# Side-chain swaps in a nanobody against a Treponema ERCC4 domain protein

The target was an ERCC4 domain-containing protein from Treponema, possibly a single domain of it. The site combined part of a helix, several strands and neighboring loops, mixing hydrophobic and charged side chains.

Target sequence: MINTYNESDLHKSLKEHFCPKNGKKEQPLLGSICDILCDGGQVIEIQTSNLSALRVKLEKFLPSHKVLIIYPIAVDAYIQVLNEDGSTRHRRKSPKHGSFFQIFRELSGLYHLIDNKNLSFKLVYISCEVIKADTGPKKRRSYRPGVINKKLIEIHSTEDYKNMKAICKKTLDLLPEEFTNQDIKNIGAKSYASYTSWFLSKAGLTSSEGKRGRFKLYKKI

Starting nanobody (VHH) sequence: EVQLVESGGGLVQAGGSLRLSCAASGFTFSDATMDWYRQAPGKQRVVVASITRTDWELYSNSVKGRFTISRDNAKNTVYLQMNSLKPEDTAVYYCAAWTLDSSSGYVVQYWGQGTQVTVSS

Computed backbone of the complex, before any changes:
């Protein structure tokens, strides 16, 4: 099946930036479409949305292919809302800032791949433009403009992780031997703390043993 | 064996200019995306500028309008022209390449050893 949905300009820009010479874009492989297939059989996937949607692809590809996931994290975003004629109604800086810890929400459906040595990650810290437009004739009391595109403004930095365990090790190295979700919040996870503790436990890297106050207590394995 | 060798760093007064060079060997230079990164003391390494194999350029906002990345495929060299330098530009500048590693057949990132740029006020 050919996907005819509009690919975001963000996804296109990152794909162009990271595609090597002789990389083949949008290639069929094992009953799926991969973003980039390299001459040596490496797959590069640009994932600008939910990583768990890749679960089926990854399970197909990883037995015989190395897969690199390029995962953009918007540390800054600018919201541009368009009028019906395409002119800018207003533009503002979003108060939301992406962080390393958002990856744990994305990894939630992939915990079974924790030991896979063919799966690697490049986290790409960016600024982007989020473009919204009025998409419906709904009553104004419930109206909200929807996202119609994202654009790359800037790449700030990148971080490479050779596997999921490396992502988890970075996190565990910042935490004491026993910890709670509050400890995870304190190292910068904010609203991602529950995803972080859940993933670490589900992947078998921590156990839950008792409480500290009202908080569940975790211990590194 | 891949090598990336930066040169052209040094001490310069604020408002001055420097031109960094990165000589590359051990891969097909024209096939690579070439990058400049920098790392200030106590800070993480960040992207300064990138140029793809098709000459598409991307700049960090902190340097846009002041710095220019370019490449010379005949000399296997990428350049960073740095104008209107500020004390906050003080850092070690690293050359990097995103390209196919011929021995493994995988796309990888290679790093140079870096060159110091110091901008005095």
């Amino acid at each position: 099946m050919i996907n005819t949905y509009n690919e975001s300009d963000l996804h296109k820009s990152l794909k162009e930036h990271f595609c090597p010479k002789n990389g083949k874009k949008e290639q069929p492989l094992l009953g799926s479409i991969c973003d980039i297939l390299c001459d040596g059989g490496q797959v590069i996937e640009i994932q600008t949305s939910n990583l768990s949607a890749l679960r089926v692809k990854l399970e197909k590809f990883l037995p015989s292919h190395k897969v690199l996931i390029i995962y953009p994290i918007a540390v800054d975003a600018y919201i541009q809302v368009l009028n019906e004629d395409g002119s800018t109604r207003h533009r503002r800086k979003s108060p939301k800032h992406g962080s390393f810890f958002q990856i744990f929400r994305e990894l939630s459906g992939l915990y079974h791949l924790i030991d896979n040595k063919n799966l690697s990650f490049k986290l790409v810290y960016i600024s982007c433009e989020v473009i919204k437009a009025d998409t419906g004739p709904k009553k104004r009391r419930s109206y909200r403009p929807g996202v119609i595109n994202k654009k790359l403004i800037e790449i700030h930095s990148t971080e490479d992780y050779k596997n999921m365990k490396a992502i988890c090790k970075k996190t565990l190295d910042l935490l004491p031997e026993e910890f709670t979700n509050q400890d995870i919040k304190n190292i910068g996870a904010k609203s991602y703390a529950s995803y972080t503790s859940w993933f670490l436990s589900k992947a078998g890297l921590t156990s839950s043993e008792g409480k500290r106050g009202r908080f569940k207590l975790y211990k590194k394995i | 064996e891949v090598q990336l060798v930066e040169s052209g760093g040094g001490l310069v007064q604020a408002g001055g200019s420097l031109r960094l060079s990165c000589a590359a060997s051990g891969f097909t230079f024209s096939d690579a995306t070439m990058d400049w990164y920098r790392q200030a003391p106590g800070k993480q390494r960040v992207v300064v500028a990138s140029i793809t194999r098709t000459d598409w350029e991307l700049y960090s906002n902190s340097v846009k309008g002041r710095f220019t990345i370019s490449r010379d495929n005949a000399k296997n060299t990428v350049y960073l022209q740095m104008n209107s330098l500020k004390p906050e530009d003080t850092a070690v500048y690293y050359c990097a390449a995103w390209t196919l590693d011929s021995s493994s057949g995988y796309v990888v990132q290679y790093w140079g050893q870096g060159t110091q740029v110091t901008v005095s006020s």

Numbering is sequential along each chain and follows no antibody scheme. All structures and outcomes were computed, so "stronger" and "weaker" describe predicted interfaces that were never tested experimentally.

## 1. D35N+W98T

With D35N+W98T, the nanobody was expected to be a weaker binder than the start. Trp98 in CDR3 had lain against the target's Phe18, Leu68 and Lys122 and hydrogen-bonded to the Phe18 backbone, while Asp35 in CDR1 only grazed target His17. The mutant could not be placed reliably. Threonine probably cannot cover the same surface as an indole ring, though neither swap was tested alone.

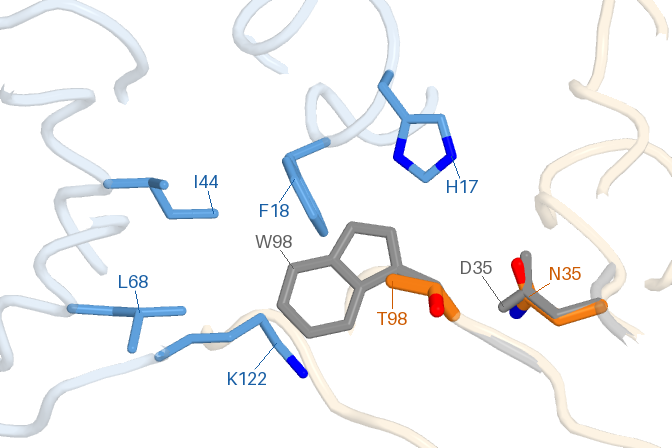
D35N+W98T overlaid on the earlier pose near target His17, Phe18, Leu68 and Lys122, with old side chains gray, new ones orange and target residues blue. Throughout, dashed lines are the polar contacts of just the one model drawn; only those that persist from model to model count as bonds in the text.

## 2. D35S+W98M

Changing the same positions through D35S+W98M also gave a weaker predicted binder than the start, again without a dependable pose. Methionine is hydrophobic but lacks tryptophan's flat face and ring NH, so hydrophobicity alone may be insufficient beside target Phe18. Losing the binder's Asp35 could also have contributed.

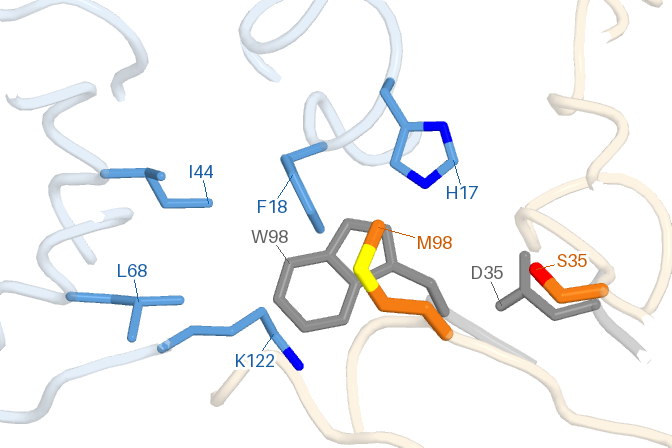
D35S+W98M beside target His17, Phe18, Leu68 and Lys122.

## 3. D31P+G105S+Q109N

The D31P+G105S+Q109N mutant was expected to bind more weakly than the start. Asp31 in CDR1 had formed a salt bridge with target Lys21. In CDR3, Gly105 had brushed target Gly40, and Gln109 had hydrogen-bonded to target Lys122. The new contacts were uncertain, but proline removes a charge and restricts the backbone, and asparagine has less reach than glutamine.

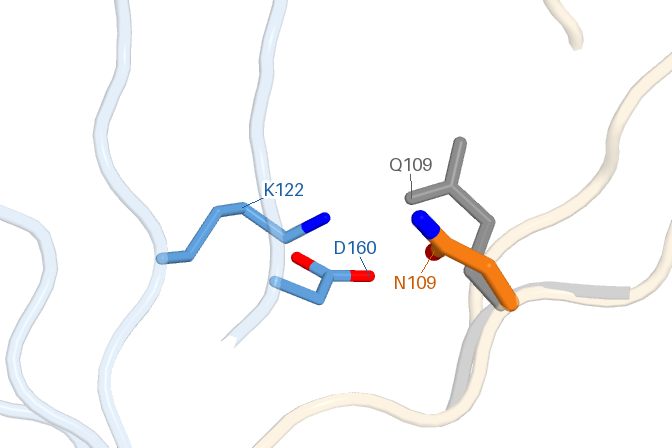
Q109N overlaid on the earlier pose, with target Lys122 and Asp160.

## 4. D31N+R53M+G105Y

D31N+R53M+G105Y lowered predicted binding, leaving the start as the best design so far. Arg53 in CDR2 had rested against target Pro20 and Lys21, the lysine that paired with the binder's Asp31. No trustworthy pose emerged. Neutralizing that aspartate, replacing the arginine or putting a ring in place of glycine could each have hurt.

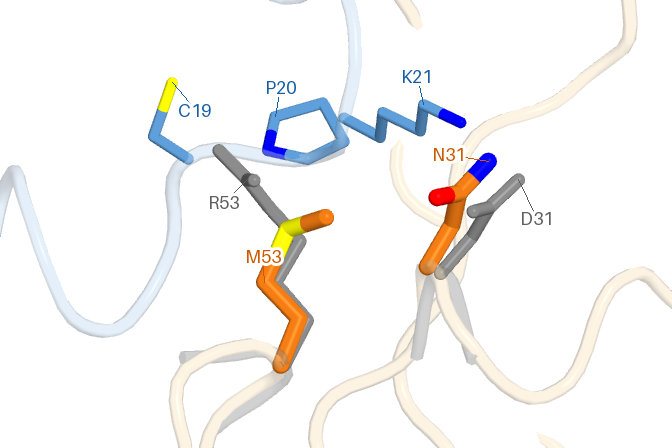
D31N+R53M superimposed on the earlier pose beside target Cys19, Pro20 and Lys21.

## 5. Y106N

The single CDR3 swap Y106N was expected to make a much stronger binder, and it became the best design so far. Tyr106 had contacted target Gln42 and Lys66. Asparagine kept only Gln42, while the binder's Leu100 gained packing against target Pro20. A smaller polar residue may have let CDR3 settle better along this polar edge, although the contacts hardly explain so large a gain.

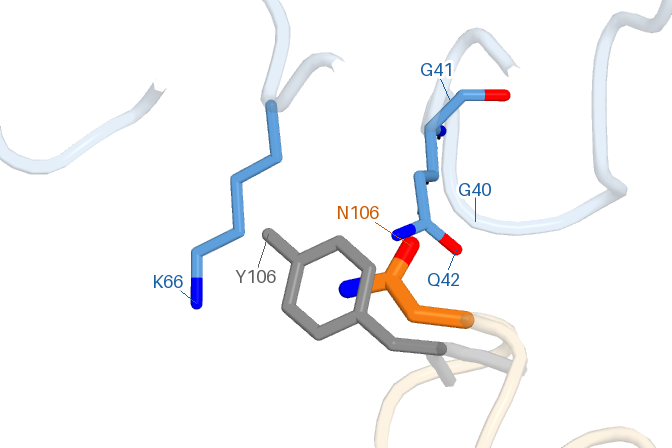
Y106N next to target Gly40, Gly41, Gln42 and Lys66.

## 6. D31Q+T33Q+G105V

Adding D31Q+T33Q+G105V to the Y106N design produced a far weaker predicted binder. Beforehand, Asp31 had paired with target Lys21, Thr33 in CDR1 had skimmed target His17, and Gly105 had shared a backbone hydrogen bond with target Gly40. The mutant had no reliable placement. Branched valine may have distorted the loop, and glutamine cannot preserve a salt bridge.

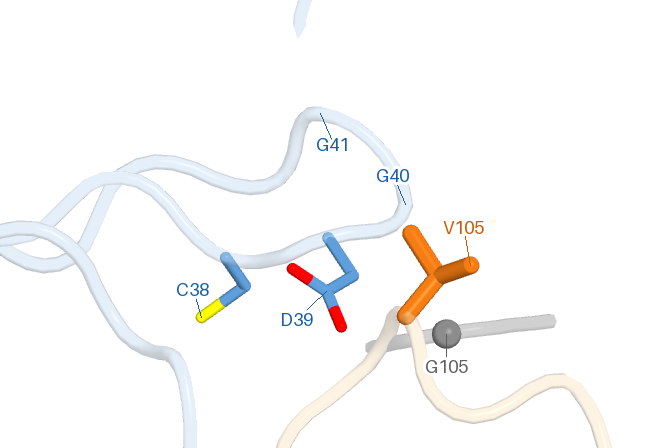
G105V overlaid on the earlier pose, with target Cys38, Asp39, Gly40 and Gly41.

## 7. R53H+E57I+N106T

R53H+E57I+N106T was expected to bind much more strongly than the Y106N design, and all three swaps were carried forward. In that design Arg53 contacted only target Lys21, whereas the compact histidine ring also met Pro20. Thr106 kept target Gln42 and added Lys66. Position 57 in CDR2 made no lasting contact as either glutamate or isoleucine.

Nearby, the binder's Thr54 gained a hydrogen bond to target Glu16 and its Trp56 gained packing against Ser13 and Glu16, although its Leu100 left Pro20. CDR2 seemed to sit better against the helix, but no individual swap could be credited.

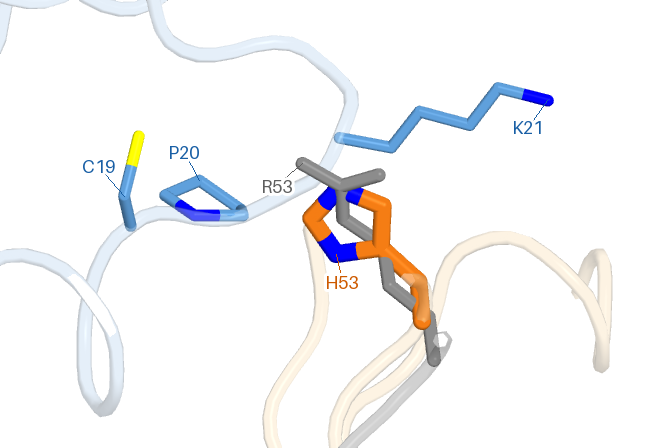
R53H alongside target Cys19, Pro20 and Lys21.

## 8. H53D+G105T+V107N

Compared with mutant 7, H53D+G105T+V107N was expected to be a weaker binder. Asp53 retained target Lys21 but lost Pro20, and Thr105 only brushed target Gln42. In CDR3, Asn107 added hydrogen bonds to target Asn22 and Gln42 while giving up valine's contact with Ile44. The binder's Thr54, Trp56 and Trp98 each lost an interaction too. The new polar bonds apparently did not compensate for the lost packing.

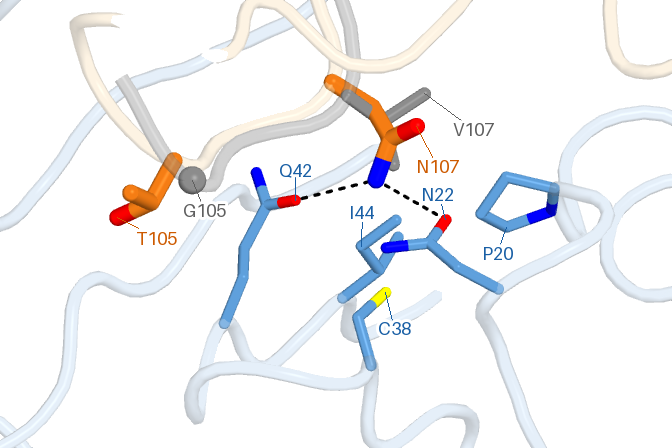
G105T+V107N among target Pro20, Asn22, Gln42 and Ile44.

## 9. T52N+T54V+L58N

Predicted binding fell far below that of mutant 7 with the CDR2 swaps T52N+T54V+L58N. Position 52 remained marginal to the interface. Valine at 54, lacking threonine's hydroxyl, lost the hydrogen bond to target Glu16, and Asn58 scarcely reached target Ile155, where leucine had packed. The binder's Trp56 also left target Ser13. Mismatching both a polar and a hydrophobic partner probably contributed.

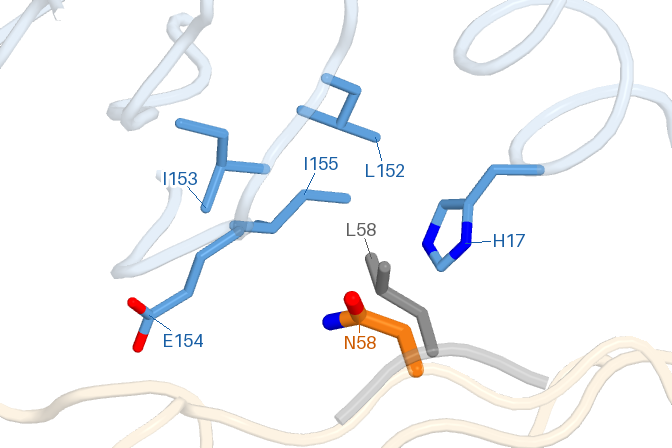
L58N near target His17, Leu152 and Ile155.

## 10. Y59L+W98E

Y59L+W98E was expected to make a much weaker binder than mutant 7. Tyr59 in CDR2 had only skimmed target Ile153 and Glu154, whereas Trp98 had covered target Phe18, Leu68 and Lys122. Glutamate might pair with lysine, but burying its charge beside hydrophobic residues is usually costly. With two swaps and no dependable pose, that explanation remained tentative.

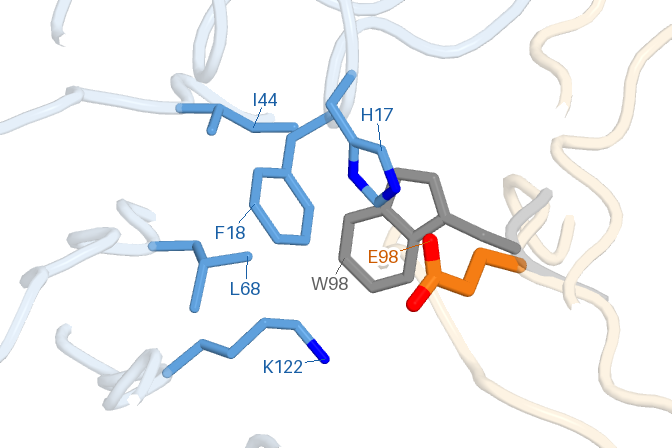
W98E with target Phe18, Ile44, Leu68 and Lys122.

## 11. D35S+G105K

For D35S+G105K, the prediction was far weaker binding than for mutant 7. Asp35 had made only glancing contact with target His17, as had Gly105 with target Gly40 and Gln42, and the mutant could not be positioned with confidence. Those contacts do not explain the drop. Either residue might have supported the nanobody's loop shape.

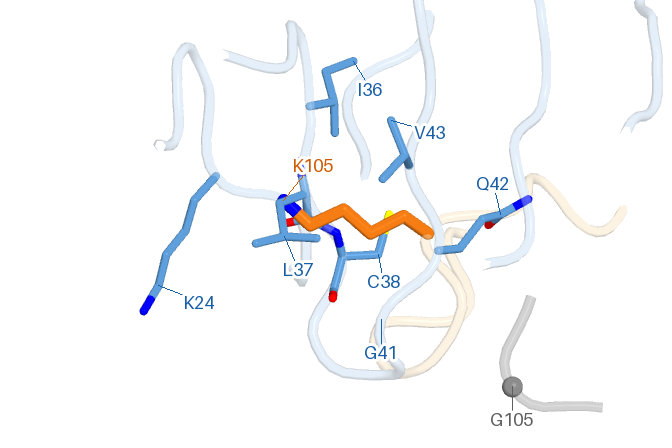
G105K superimposed on the earlier pose near target Lys24, Cys38, Gly41 and Gln42.

## 12. W56Y

On its own, W56Y gave a weaker expected binder, so mutant 7 remained the best design so far. Trp56 in CDR2 had spanned Ser13, Glu16 and His17 on the target helix. Tyrosine merely grazed Glu16, although the binder's Leu58 picked up His17. The smaller ring apparently covered too little of this surface.

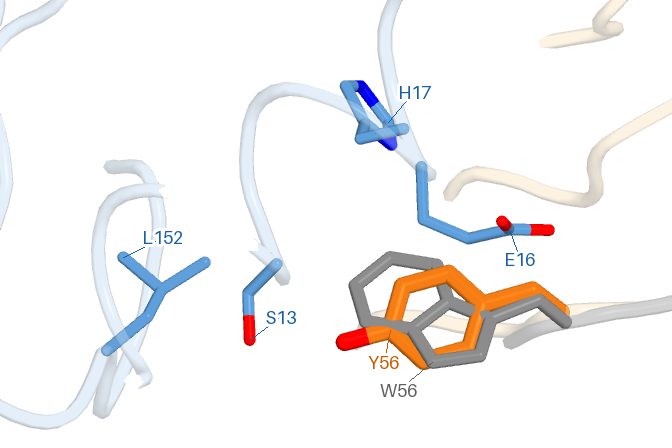
W56Y beside target Ser13, Glu16, His17 and Leu152.

## 13. T106D+Q109E

The T106D+Q109E mutant was expected to be a stronger binder than mutant 7 and replaced it as the best design so far. Asp106 stayed against target Gln42 and turned the Lys66 contact into a salt bridge. Glu109 likewise exchanged a hydrogen bond to target Lys122 for a salt bridge, despite lying near the target's negative Asp160.

The binder's Leu100 also shifted from target Asn22 to Pro20, Cys38 and Asp39. Complementing the lysines plausibly helped, but the two swaps were not tested separately.

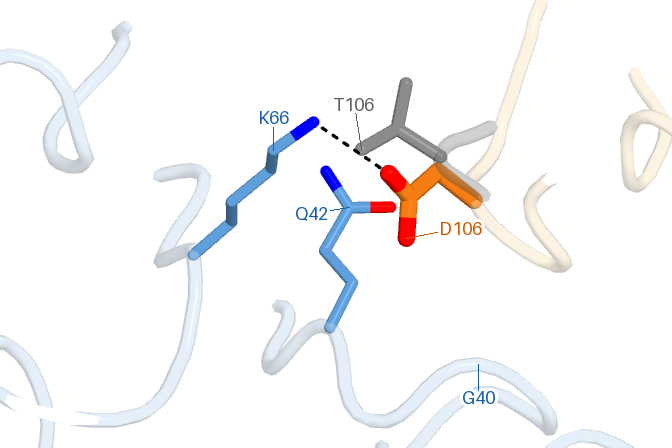
T106D next to target Gly40, Gln42 and Lys66.

## 14. V107Y

Introducing V107Y into mutant 13 made it a much weaker predicted binder. Val107 had fitted against target Pro20 and Ile44, with its backbone hydrogen-bonded to Gln42. Tyrosine kept Pro20, reached Cys38 and bonded to Asn22, but lost Ile44 and the backbone bond. The binder's Leu100 lost target Pro20, Cys38 and Asp39, suggesting that the bulky ring displaced it.

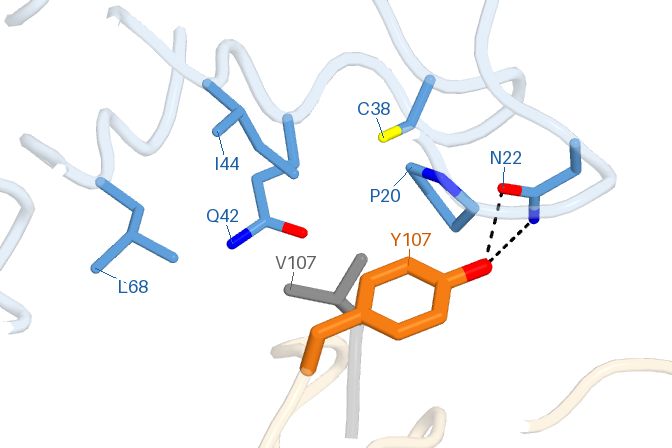
V107Y among target Pro20, Asn22, Cys38, Gln42 and Ile44.

## 15. Y59L+W98V+V107F

Y59L+W98V+V107F was expected to bind far more weakly than mutant 13 and was not kept. Tyr59 had been peripheral, but Trp98 had covered the target's Phe18 patch and Val107 had met target Pro20 and Ile44. No reliable pose was found. Valine may have left a gap at 98 while phenylalanine crowded 107.

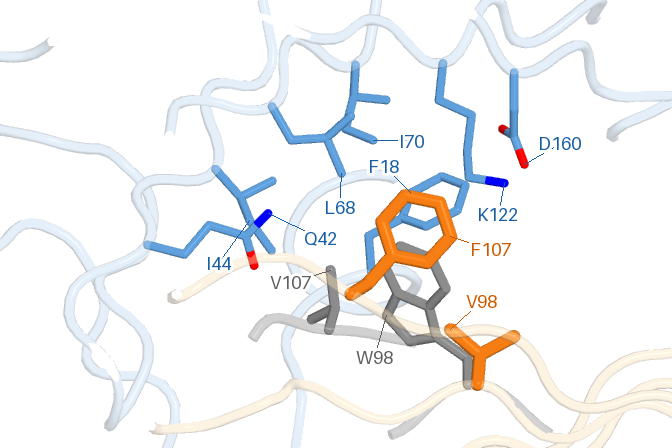
W98V+V107F overlaid on the earlier pose, with target Phe18, Gln42, Ile44, Leu68 and Lys122.

## What the target wants from a binder

The best design overall was mutant 13, which differed from the start by R53H+E57I+Y106D+Q109E. It was expected to be a much stronger binder than the start, with a confidently modelled interface.

Final sequence: EVQLVESGGGLVQAGGSLRLSCAASGFTFSDATMDWYRQAPGKQRVVVASITHTDWILYSNSVKGRFTISRDNAKNTVYLQMNSLKPEDTAVYYCAAWTLDSSSGDVVEYWGQGTQVTVSS

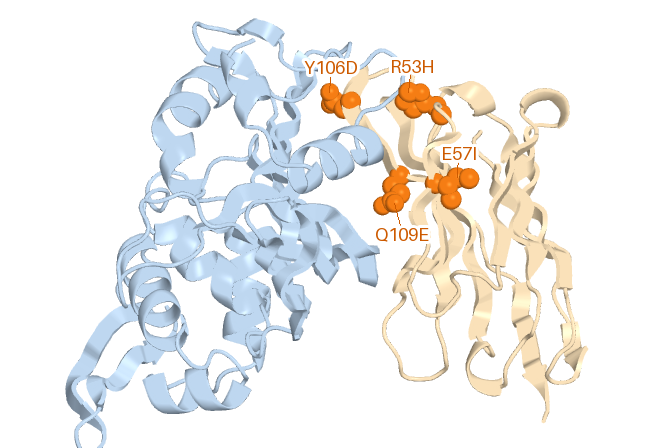
The whole final complex, with the target pale blue, the binder pale orange and side chains that differ from the start as orange spheres.

In CDR3, the predictions favored tryptophan at 98 against target Phe18, Leu68 and Lys122, and compact valine at 107 against target Pro20 and Ile44, leaving room for the binder's Leu100. They preferred a small polar residue to tyrosine at 106, with the best result from acids at both 106 and 109, facing target Lys66 and Lys122.

In CDR2, the favored design laid the broad Trp56 ring on the target helix, offered Thr54's hydroxyl to target Glu16, and set hydrophobic Leu58 against target Leu152 and Ile155. Its His53 lay against target Pro20 and hydrogen-bonded to the backbone of Cys19 and Lys21. Framework residues Gln44, Val47 and Asn61 held the target strand from Glu154 to Ser157 but were never varied.

The clearest things to avoid were a smaller ring at 56 and an aromatic at 107. The predictions also favored keeping Trp98, Gly105, Asp31 and Asp35, though each was only ever replaced alongside other swaps.